# Side-chain requirements of a nanobody interface with a PadR family regulator

A surface made of a short loop, two helix ends and neighbouring strands poses a mixed chemical problem. Its exposed backbone needs hydrogen-bond partners to replace water, while its rings and aliphatic side chains need a close nonpolar fit. The target here, a PadR family transcriptional regulator from Microbacteriaceae, presented such a surface to a nanobody. Nothing was measured experimentally: all structures and all effects on binding were model predictions.

Target sequence: MTTSVGAQLRKGVVEYCVLGLLQQGPMYGWLISERLVSLGLIGSIGTLYPLMTRLRERELIAAHADDSDSARPRKYYALTSQGLAELEQFRSQWAPFASAVEEVTQSRTSTSTTDIIGSRDPREAGDQ

Starting nanobody: EVQLVESGGGVVQPGRSLRLSCAASGFTISNYALHWVRQAPGKGLEWIGNIFPNGFKFYNPSLKSLVTISRDDSTNTLYLQMNSLRAEDTAIYYCARSHNVVIDGKAIRLIDSWGKGTLVTVSS

Predicted structure:
Amino acid sequence: MTTSVGAQLRKGVVEYCVLGLLQQGPMYGWLISERLVSLGLIGSIGTLYPLMTRLRERELIAAHADDSDSARPRKYYALTSQGLAELEQFRSQWAPFASAVEEVTQSRTSTSTTDIIGSRDPREAGDQ
Amino acid sequence: EVQLVESGGGVVQPGRSLRLSCAASGFTISNYALHWVRQAPGKGLEWIGNIFPNGFKFYNPSLKSLVTISRDDSTNTLYLQMNSLRAEDTAIYYCARSHNVVIDGKAIRLIDSWGKGTLVTVSS
Repeated sequence: MTTSVGAQLRKGVVEYCVLGLLQQGPMYGWLISERLVSLGLIGSIGTLYPLMTRLRERELIAAHADDSDSARPRKYYALTSQGLAELEQFRSQWAPFASAVEEVTQSRTSTSTTDIIGSRDPREAGDQ
Repeated sequence: EVQLVESGGGVVQPGRSLRLSCAASGFTISNYALHWVRQAPGKGLEWIGNIFPNGFKFYNPSLKSLVTISRDDSTNTLYLQMNSLRAEDTAIYYCARSHNVVIDGKAIRLIDSWGKGTLVTVSS
């Protein structure tokens, strides 16, 4: 069972992972859930339904009936033009965001990046 | 430079089959949605179908039983197999590239690159 930290980290990101899966082509909903569960991006299929509803309401994805097999009709999802644009915005912001978070959260940050004040300047200490 | 070059058109008798090819250059074919579109004399564009990077395919319902779309990623080539050709299948056939988004009946509006087309004439 994932920790509350893991769940919080995933909340802001999972919708873009759905968009990323759909960039490769349409997918049946059960396959989207299977891929996200297997990658550890959602805990269960029940988590996906509210997410897909929100993505549809924002017009980032579209749902369609698959009538090619009348004996077993299924629904598939596809990325929209708005969804692609949103995914591209996410990509442009993700790498610098992740790098910034890593930089400030790494306790072993090398001394070669200590041009930022990591300790008091001796001149500043003498002012008291 | 993105290029799409269709081939395999020509004069063919009714009832025969024909396979069209579309050689792509300037991009990797498996990273995009690819389409076949045709235009009969005096008519508008008619979308035939497409294939996505993940292999998902859509076909125009009125043509679904007559056509098959495939691609060969190793040769960067898209194919259209047409069976049981009829005089009404006489048209210029285009291959086209689009972003990986789908809006049923509107995929043509998202096309960003077109080939020059290959003429198929079905006559006895």

Numbering is sequential along each chain and follows no antibody scheme. Target residues are labelled as such; all others belong to the nanobody. At the start, CDR2 lay against the target's Gln24 to Tyr28 segment and Tyr76, while CDR3 met target Gln23, His64, Ala78 to Thr80 and Leu84. Each candidate was made from the running best and compared with it.

## The backbone contacts of CDR2 and their surroundings

The first candidate carried Asn54His/Leu110Gln. Asn54 had hydrogen-bonded to the backbone of target Gln24, Gly25 and Pro26, whereas Leu110 had only grazed target Ser81. Predicted affinity was essentially unchanged, and the starting design remained the running best. In a shifted pose, His54 bonded to target Arg35 and the backbone of target Leu21, and Gln110 had no stable partner. Asn100 lost target Gln23 and Val102 lost target Ala78, so gains and losses may have cancelled.

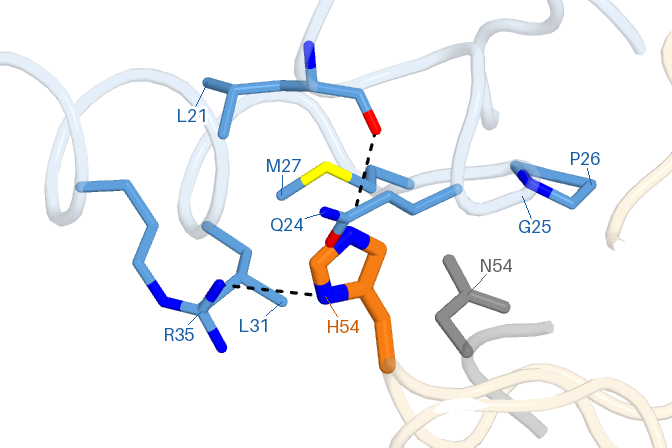
Asn54His beside target Leu21, Gln24 to Met27 and Arg35, with the old side chain gray, the new one orange and target residues blue. The close-ups each come from a single predicted structure, whose polar contacts are dashed; only those that persist from model to model count as bonds in the text.

Asn54Lys/Phe58Trp/Asp104Trp replaced the same asparagine, a ring resting on target Pro26 and Tyr76, and an aspartate hydrogen-bonded to target His64. Predicted affinity fell sharply. The nanobody could not be placed reliably, leaving the cause uncertain, although larger side chains at all three sites may have been hard to accommodate.

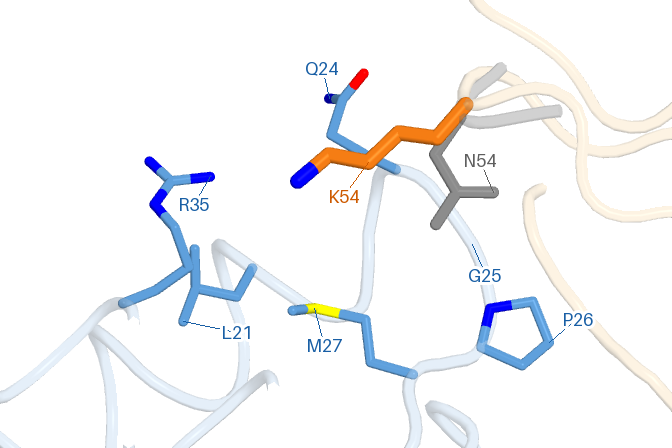
Asn54Lys superimposed on the earlier pose, near target Gln24 to Met27 and Arg35.

In Phe52Leu/Asn100Leu/Asp104Ser, the original residues had respectively covered target Gly25 and Pro26, bonded to the backbone of target Gln23, and engaged target His64. The predicted effect was strongly negative. No dependable pose emerged; losing a flat ring and an amide hydrogen bond together was a plausible cause.

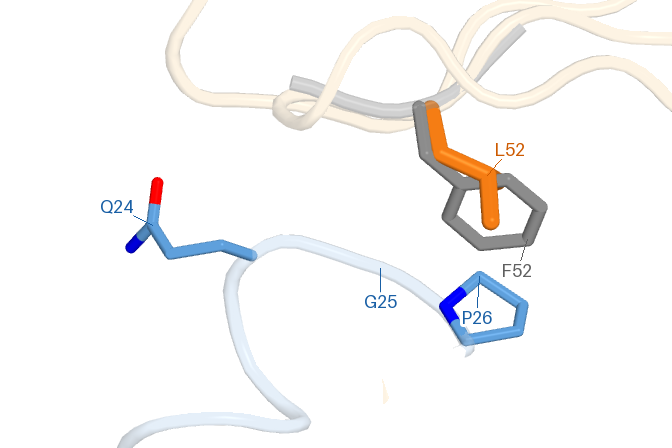
Phe52Leu laid onto the earlier pose, with target Gln24, Gly25 and Pro26.

Asn54Gln/Phe58Met/Val101Tyr lengthened the backbone-binding amide, removed the ring beside target Pro26 and Tyr76, and enlarged a valine seated on target Leu79 and Thr80. The combination was expected neither to help nor to hurt, and was not retained. Gln54 still bonded to the backbone of target Gly25 and Pro26, suggesting that a longer amide could serve there. However, Met58 and Tyr101 made only marginal contact, and Asn100 and Val102 lost their hydrogen bonds to the target backbone. The contacts did not explain why this cost so little.

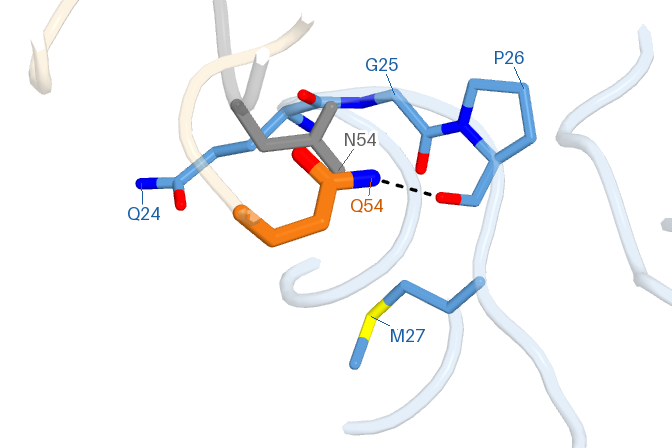
Asn54Gln with target Gln24, Gly25, Pro26 and Met27.

## The rings of CDR2

Pro53Ser/Phe56Glu altered a proline lying against target Gln24 and a phenylalanine set among target Pro26, Tyr28 and Tyr76. The pair was predicted to diminish binding greatly, and the complex had no well-defined arrangement. A carboxylate is costly to strip of water and probably suited this cluster of rings poorly, while serine may have loosened the loop.

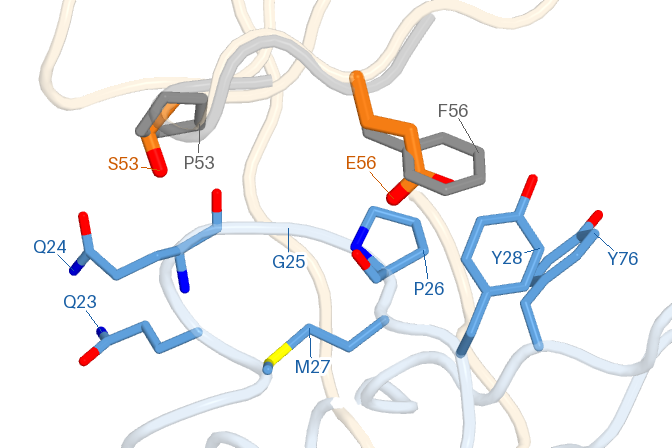
Pro53Ser/Phe56Glu overlaid on the earlier pose, with target Gln23 to Tyr28 and Tyr76.

Phe56Tyr added only a hydroxyl to the ring that met target Pro26, Tyr28 and Tyr76. Predicted affinity fell. The new contacts could not be assigned with confidence, but this isolated edit implied that the site lacked either room or a partner for a polar group at the ring's tip.

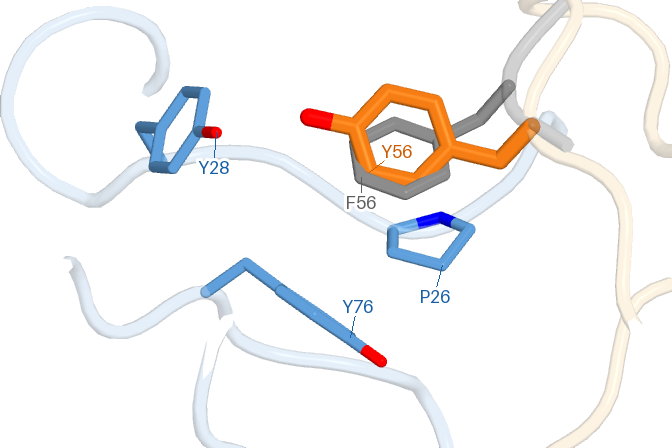
Phe56Tyr among target Pro26, Tyr28 and Tyr76.

Phe52Leu, now on its own, exchanged the ring over target Gly25 and Pro26 for a branched aliphatic group. It was expected to hurt binding, and its pose was uncertain. Glycine leaves the backbone exposed and proline stacks well against aromatic faces, so a flat ring probably offered something that hydrophobicity alone did not.

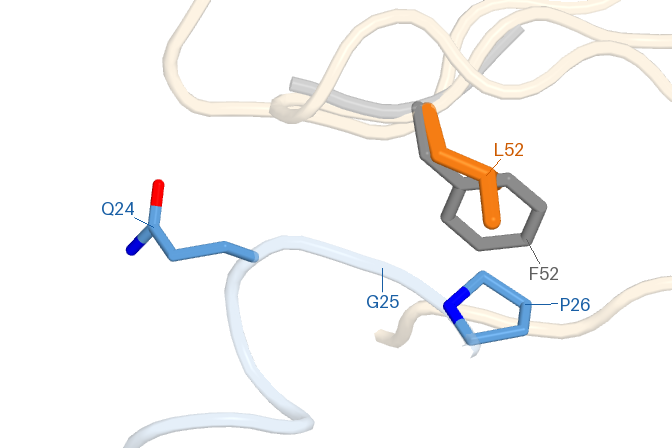
Phe52Leu placed on the earlier pose beside target Gln24 to Pro26.

Asn54Ile/Phe56Pro/Phe58Trp changed the amide bonded to the target loop and both rings touching target Pro26 and Tyr76. These edits were expected to reduce affinity severely. No reliable complex was obtained. Isoleucine has no side-chain hydrogen-bonding group, and proline both removes the aromatic surface and constrains the backbone, so several explanations were possible.

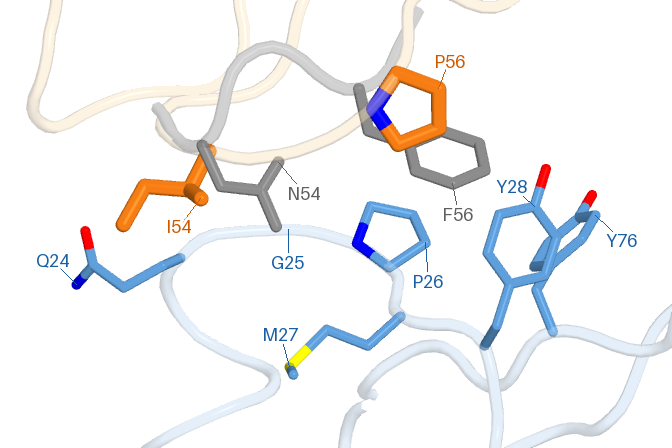
Asn54Ile/Phe56Pro superimposed on the earlier pose, with target Gln24 to Tyr28 and Tyr76.

Phe52Met/Phe58Leu/Asp104Asn replaced the rings facing target Gly25, Pro26 and Tyr76 and neutralized the partner of target His64. Predicted affinity fell steeply, and the binding mode was unresolved. Loss of the ring at position 52 was again a likely contributor, but the separate effects could not be distinguished.

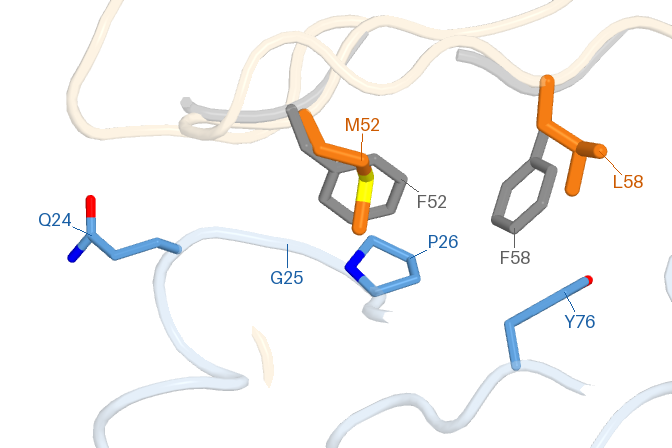
Phe52Met/Phe58Leu laid onto the earlier pose, near target Gln24 to Pro26 and Tyr76.

Phe52Asn/Val101Thr/Asp104Ile introduced polar groups at the contacts with target Gly25 and Pro26 and with target Leu79 and Thr80, and put a hydrocarbon opposite target His64. The predicted effect was negative, leaving the starting design as the running best. Without a trustworthy pose, mismatched polarity was only a tentative explanation.

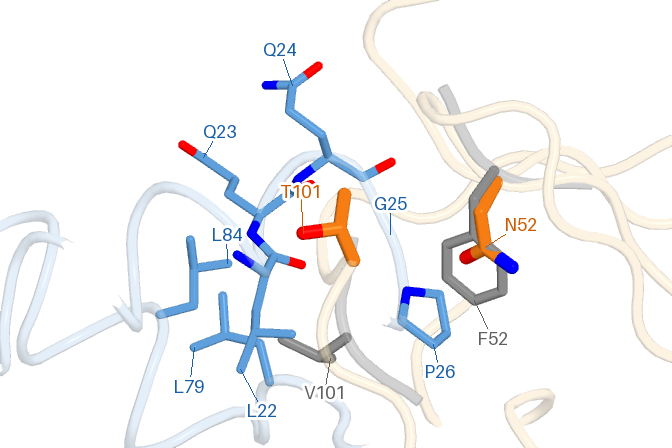
Phe52Asn/Val101Thr overlaid on the earlier pose, with target Leu22 to Pro26, Leu79 and Leu84.

## CDR3 and the margins of CDR2

His99Gln/Val101Met changed two CDR3 residues, the first resting on target Leu84 and the second on target Leu79 and Thr80. Predicted affinity rose, and this candidate became the running best. The pose shifted, neither new side chain held a persistent contact, and Val102 lost both its packing against target Ala78 and its backbone bond to target Leu79. The contacts therefore did not account for the gain.

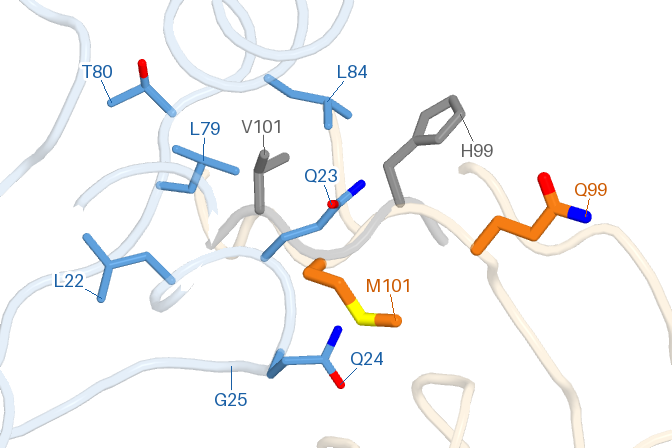
His99Gln/Val101Met with target Leu22 to Gly25, Leu79, Thr80 and Leu84.

On this background, Phe58Leu replaced a ring that now only brushed target Tyr76. The edit was predicted to boost binding greatly and was carried forward. Leu58 packed against target Tyr76, suggesting that a compact, branched side chain fitted this edge better in the shifted pose. The same edit had appeared in the unfavourable Phe52Met/Phe58Leu/Asp104Asn, where its companions or the different background may have concealed its value.

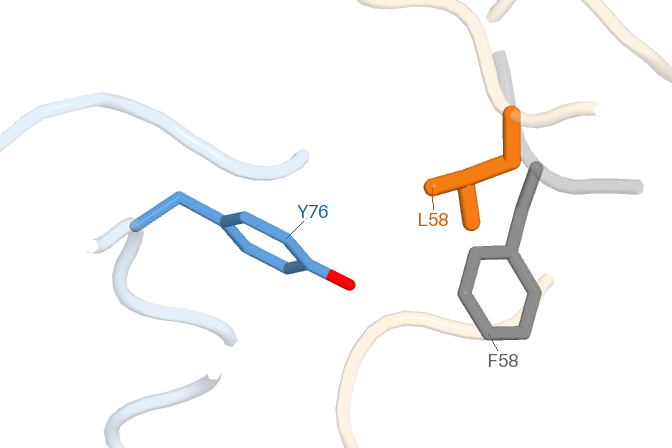
Phe58Leu beside target Tyr76.

Phe52Leu/Met101Arg removed the ring over target Gly25 and Pro26 along with a methionine that had by now settled against target Leu84. A large fall in affinity was predicted, with no credible pose. Phe52Leu had already been unfavourable alone, and a charge beside the target leucine may have added to the penalty.

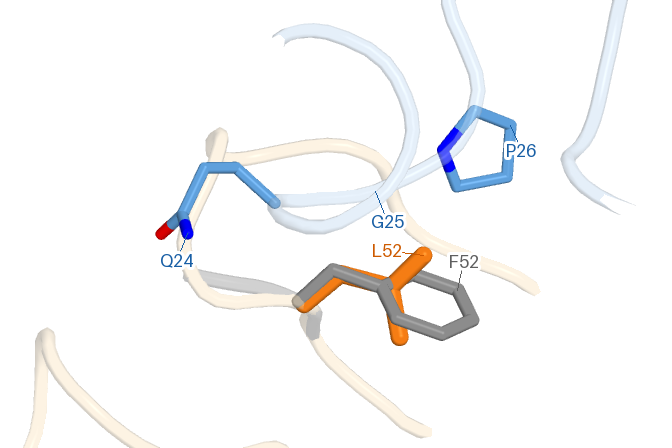
Phe52Leu superimposed on the earlier pose, facing target Gln24 to Pro26.

The next candidate was Pro53Leu/Leu58Asn/Val102Ile. Pro53 had lain against target Gln24 and Leu58 against target Tyr76, while Val102 had skimmed target Pro26, Ala78 and Leu79. The set was expected to hurt binding substantially. Leu53 nevertheless made a backbone hydrogen bond with target Gln24, and Ile102 packed against target Leu79, Thr80 and Leu84, but Asn58 scarcely reached target Tyr76. Losing the leucine's packing or the proline's rigidity may have outweighed the added contacts.

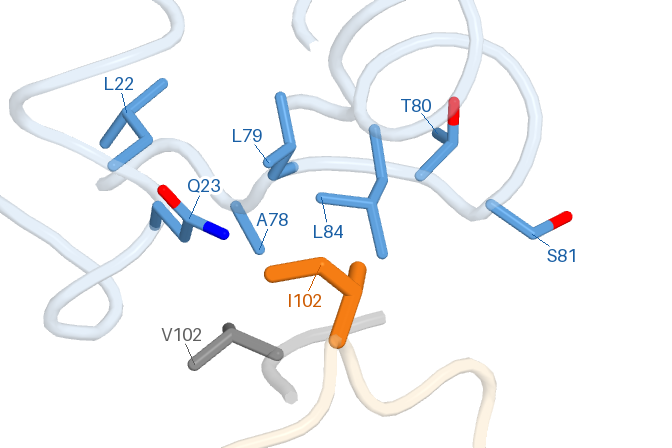
Val102Ile near target Leu22, Gln23, Ala78 to Ser81 and Leu84.

Ile103Phe enlarged a side chain in glancing contact with target Leu79. The predicted effect was about neutral, and isoleucine was kept. Phe103 found no lasting partner, consistent with a position that contributed little to the interface.

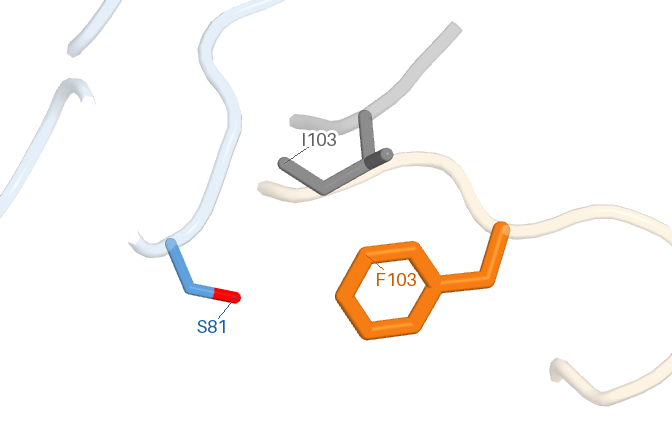
Ile103Phe near target Ser81, with the old nanobody laid onto the new pose.

Pro53Tyr/Gly105Tyr placed large rings at the proline touching target Gln24 and at a glycine with no stable target contact. It was predicted to diminish binding markedly. The pose could not be established, but proline and glycine both have unusual backbone preferences, and replacing either may have disturbed a loop's shape.

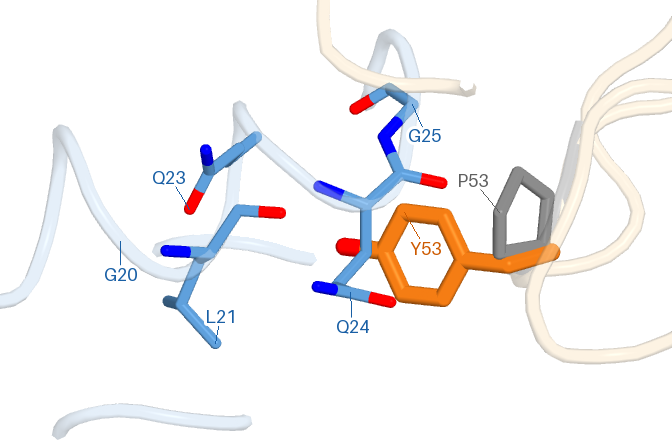
Pro53Tyr overlaid on the earlier pose, with target Gly20, Leu21 and Gln23 to Gly25.

## The two loops across the target's Pro26 and Leu79

In Phe52Tyr/Met101Val/Val102Gly, the outgoing residues had respectively covered target Gly25 and Pro26, rested on target Leu84, and lightly touched target Pro26, Ala78 and Leu79. The combination was expected to enhance affinity and became the running best. The pose shifted, with Tyr52 preserving the ring's contacts. Val101 packed against target Leu79, Thr80 and Leu84, Gly102 formed a backbone-to-backbone hydrogen bond with target Leu79, and Gln99 gained contact with target Leu84. Glycine may have let CDR3 approach the target strand more easily, although no edit was tested alone.

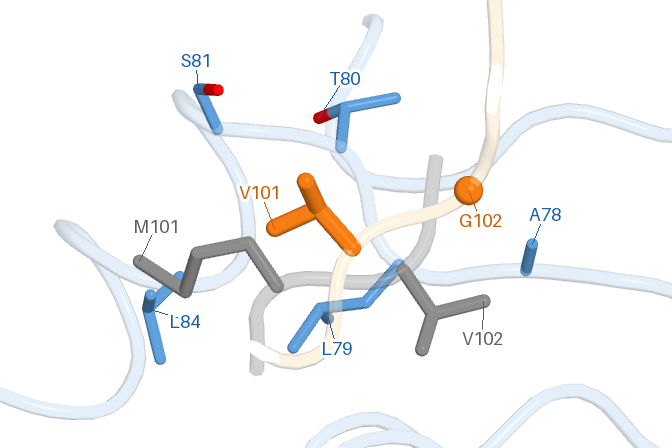
Met101Val/Val102Gly beside target Ala78 to Ser81 and Leu84, with the old nanobody laid onto the new pose.

Asn54His/Phe56Asn/Leu58Val altered the amide bonded to the target loop, the ring among target Pro26, Tyr28 and Tyr76, and the leucine on target Tyr76. The predicted effect was strongly negative, and no secure pose was found. Because histidine at position 54 had been tolerated in another combination, suspicion fell mainly on the loss of Phe56, with the shorter Val58 a possible contributor.

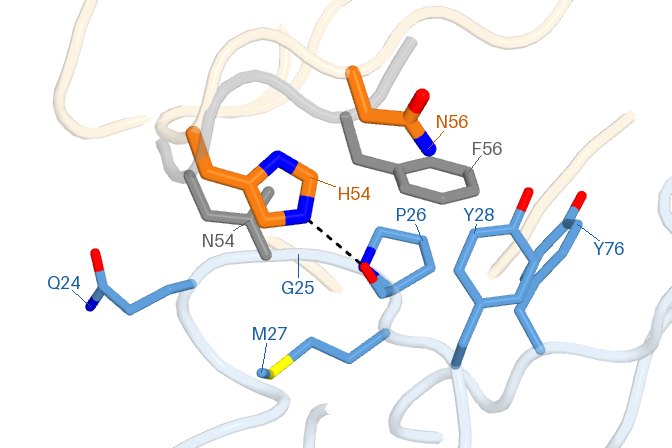
Asn54His/Phe56Asn with target Gln24 to Tyr28 and Tyr76.

## The interface as a whole

The best design overall was the Phe52Tyr/Met101Val/Val102Gly candidate. It differed from the start by Phe52Tyr/Phe58Leu/His99Gln/Val102Gly, position 101 having returned to valine. Its predicted affinity was far higher than that of the start, and its interface was modelled with confidence.

Its sequence: EVQLVESGGGVVQPGRSLRLSCAASGFTISNYALHWVRQAPGKGLEWIGNIYPNGFKLYNPSLKSLVTISRDDSTNTLYLQMNSLRAEDTAIYYCARSQNVGIDGKAIRLIDSWGKGTLVTVSS

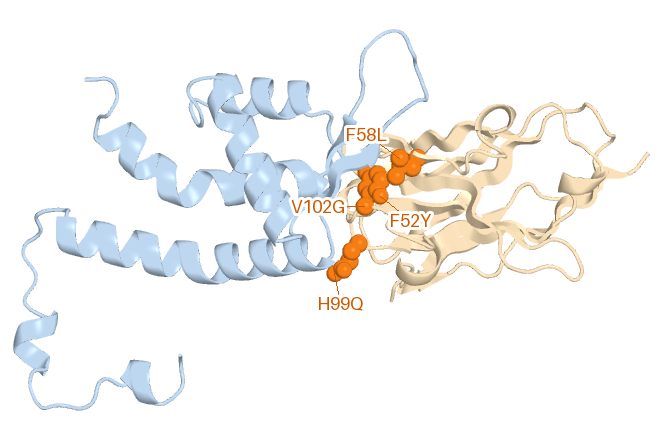
The whole final complex, with the target pale blue, the nanobody pale orange and side chains that differ from the start as orange spheres.

In CDR2, the predictions favoured an aromatic ring at position 52, phenylalanine or tyrosine, over target Gly25 and Pro26, and phenylalanine at position 56 among target Pro26, Tyr28 and Tyr76. Between them, the best design kept Pro53 against target Gln24 and Asn54 bonded to the target backbone; glutamine and histidine, which also form hydrogen bonds, were tolerated at position 54 in some combinations. Leucine at position 58, against target Tyr76, gave the only predicted gain traceable to a single edit.

In CDR3, the favoured arrangement placed Gln99 on target Leu84, Asn100 at the backbone of target Gln23, a compact hydrophobic Val101 across target Leu79, Thr80 and Leu84, and Gly102 in backbone pairing with target Leu79. These preferences rested on combined edits and were less certain, as was the case for keeping Asp104, which was replaced only alongside other residues.

The predictions argued against nonaromatic residues at position 52 and against polar groups at position 56, even a single hydroxyl. More tentatively, they disfavoured replacing Pro53, shortening Leu58 or making it polar, and placing a positive charge at position 101. Overall, they favoured closely fitted nonpolar surfaces with hydrogen bonds to the exposed target backbone, and offered little reward for bulk alone.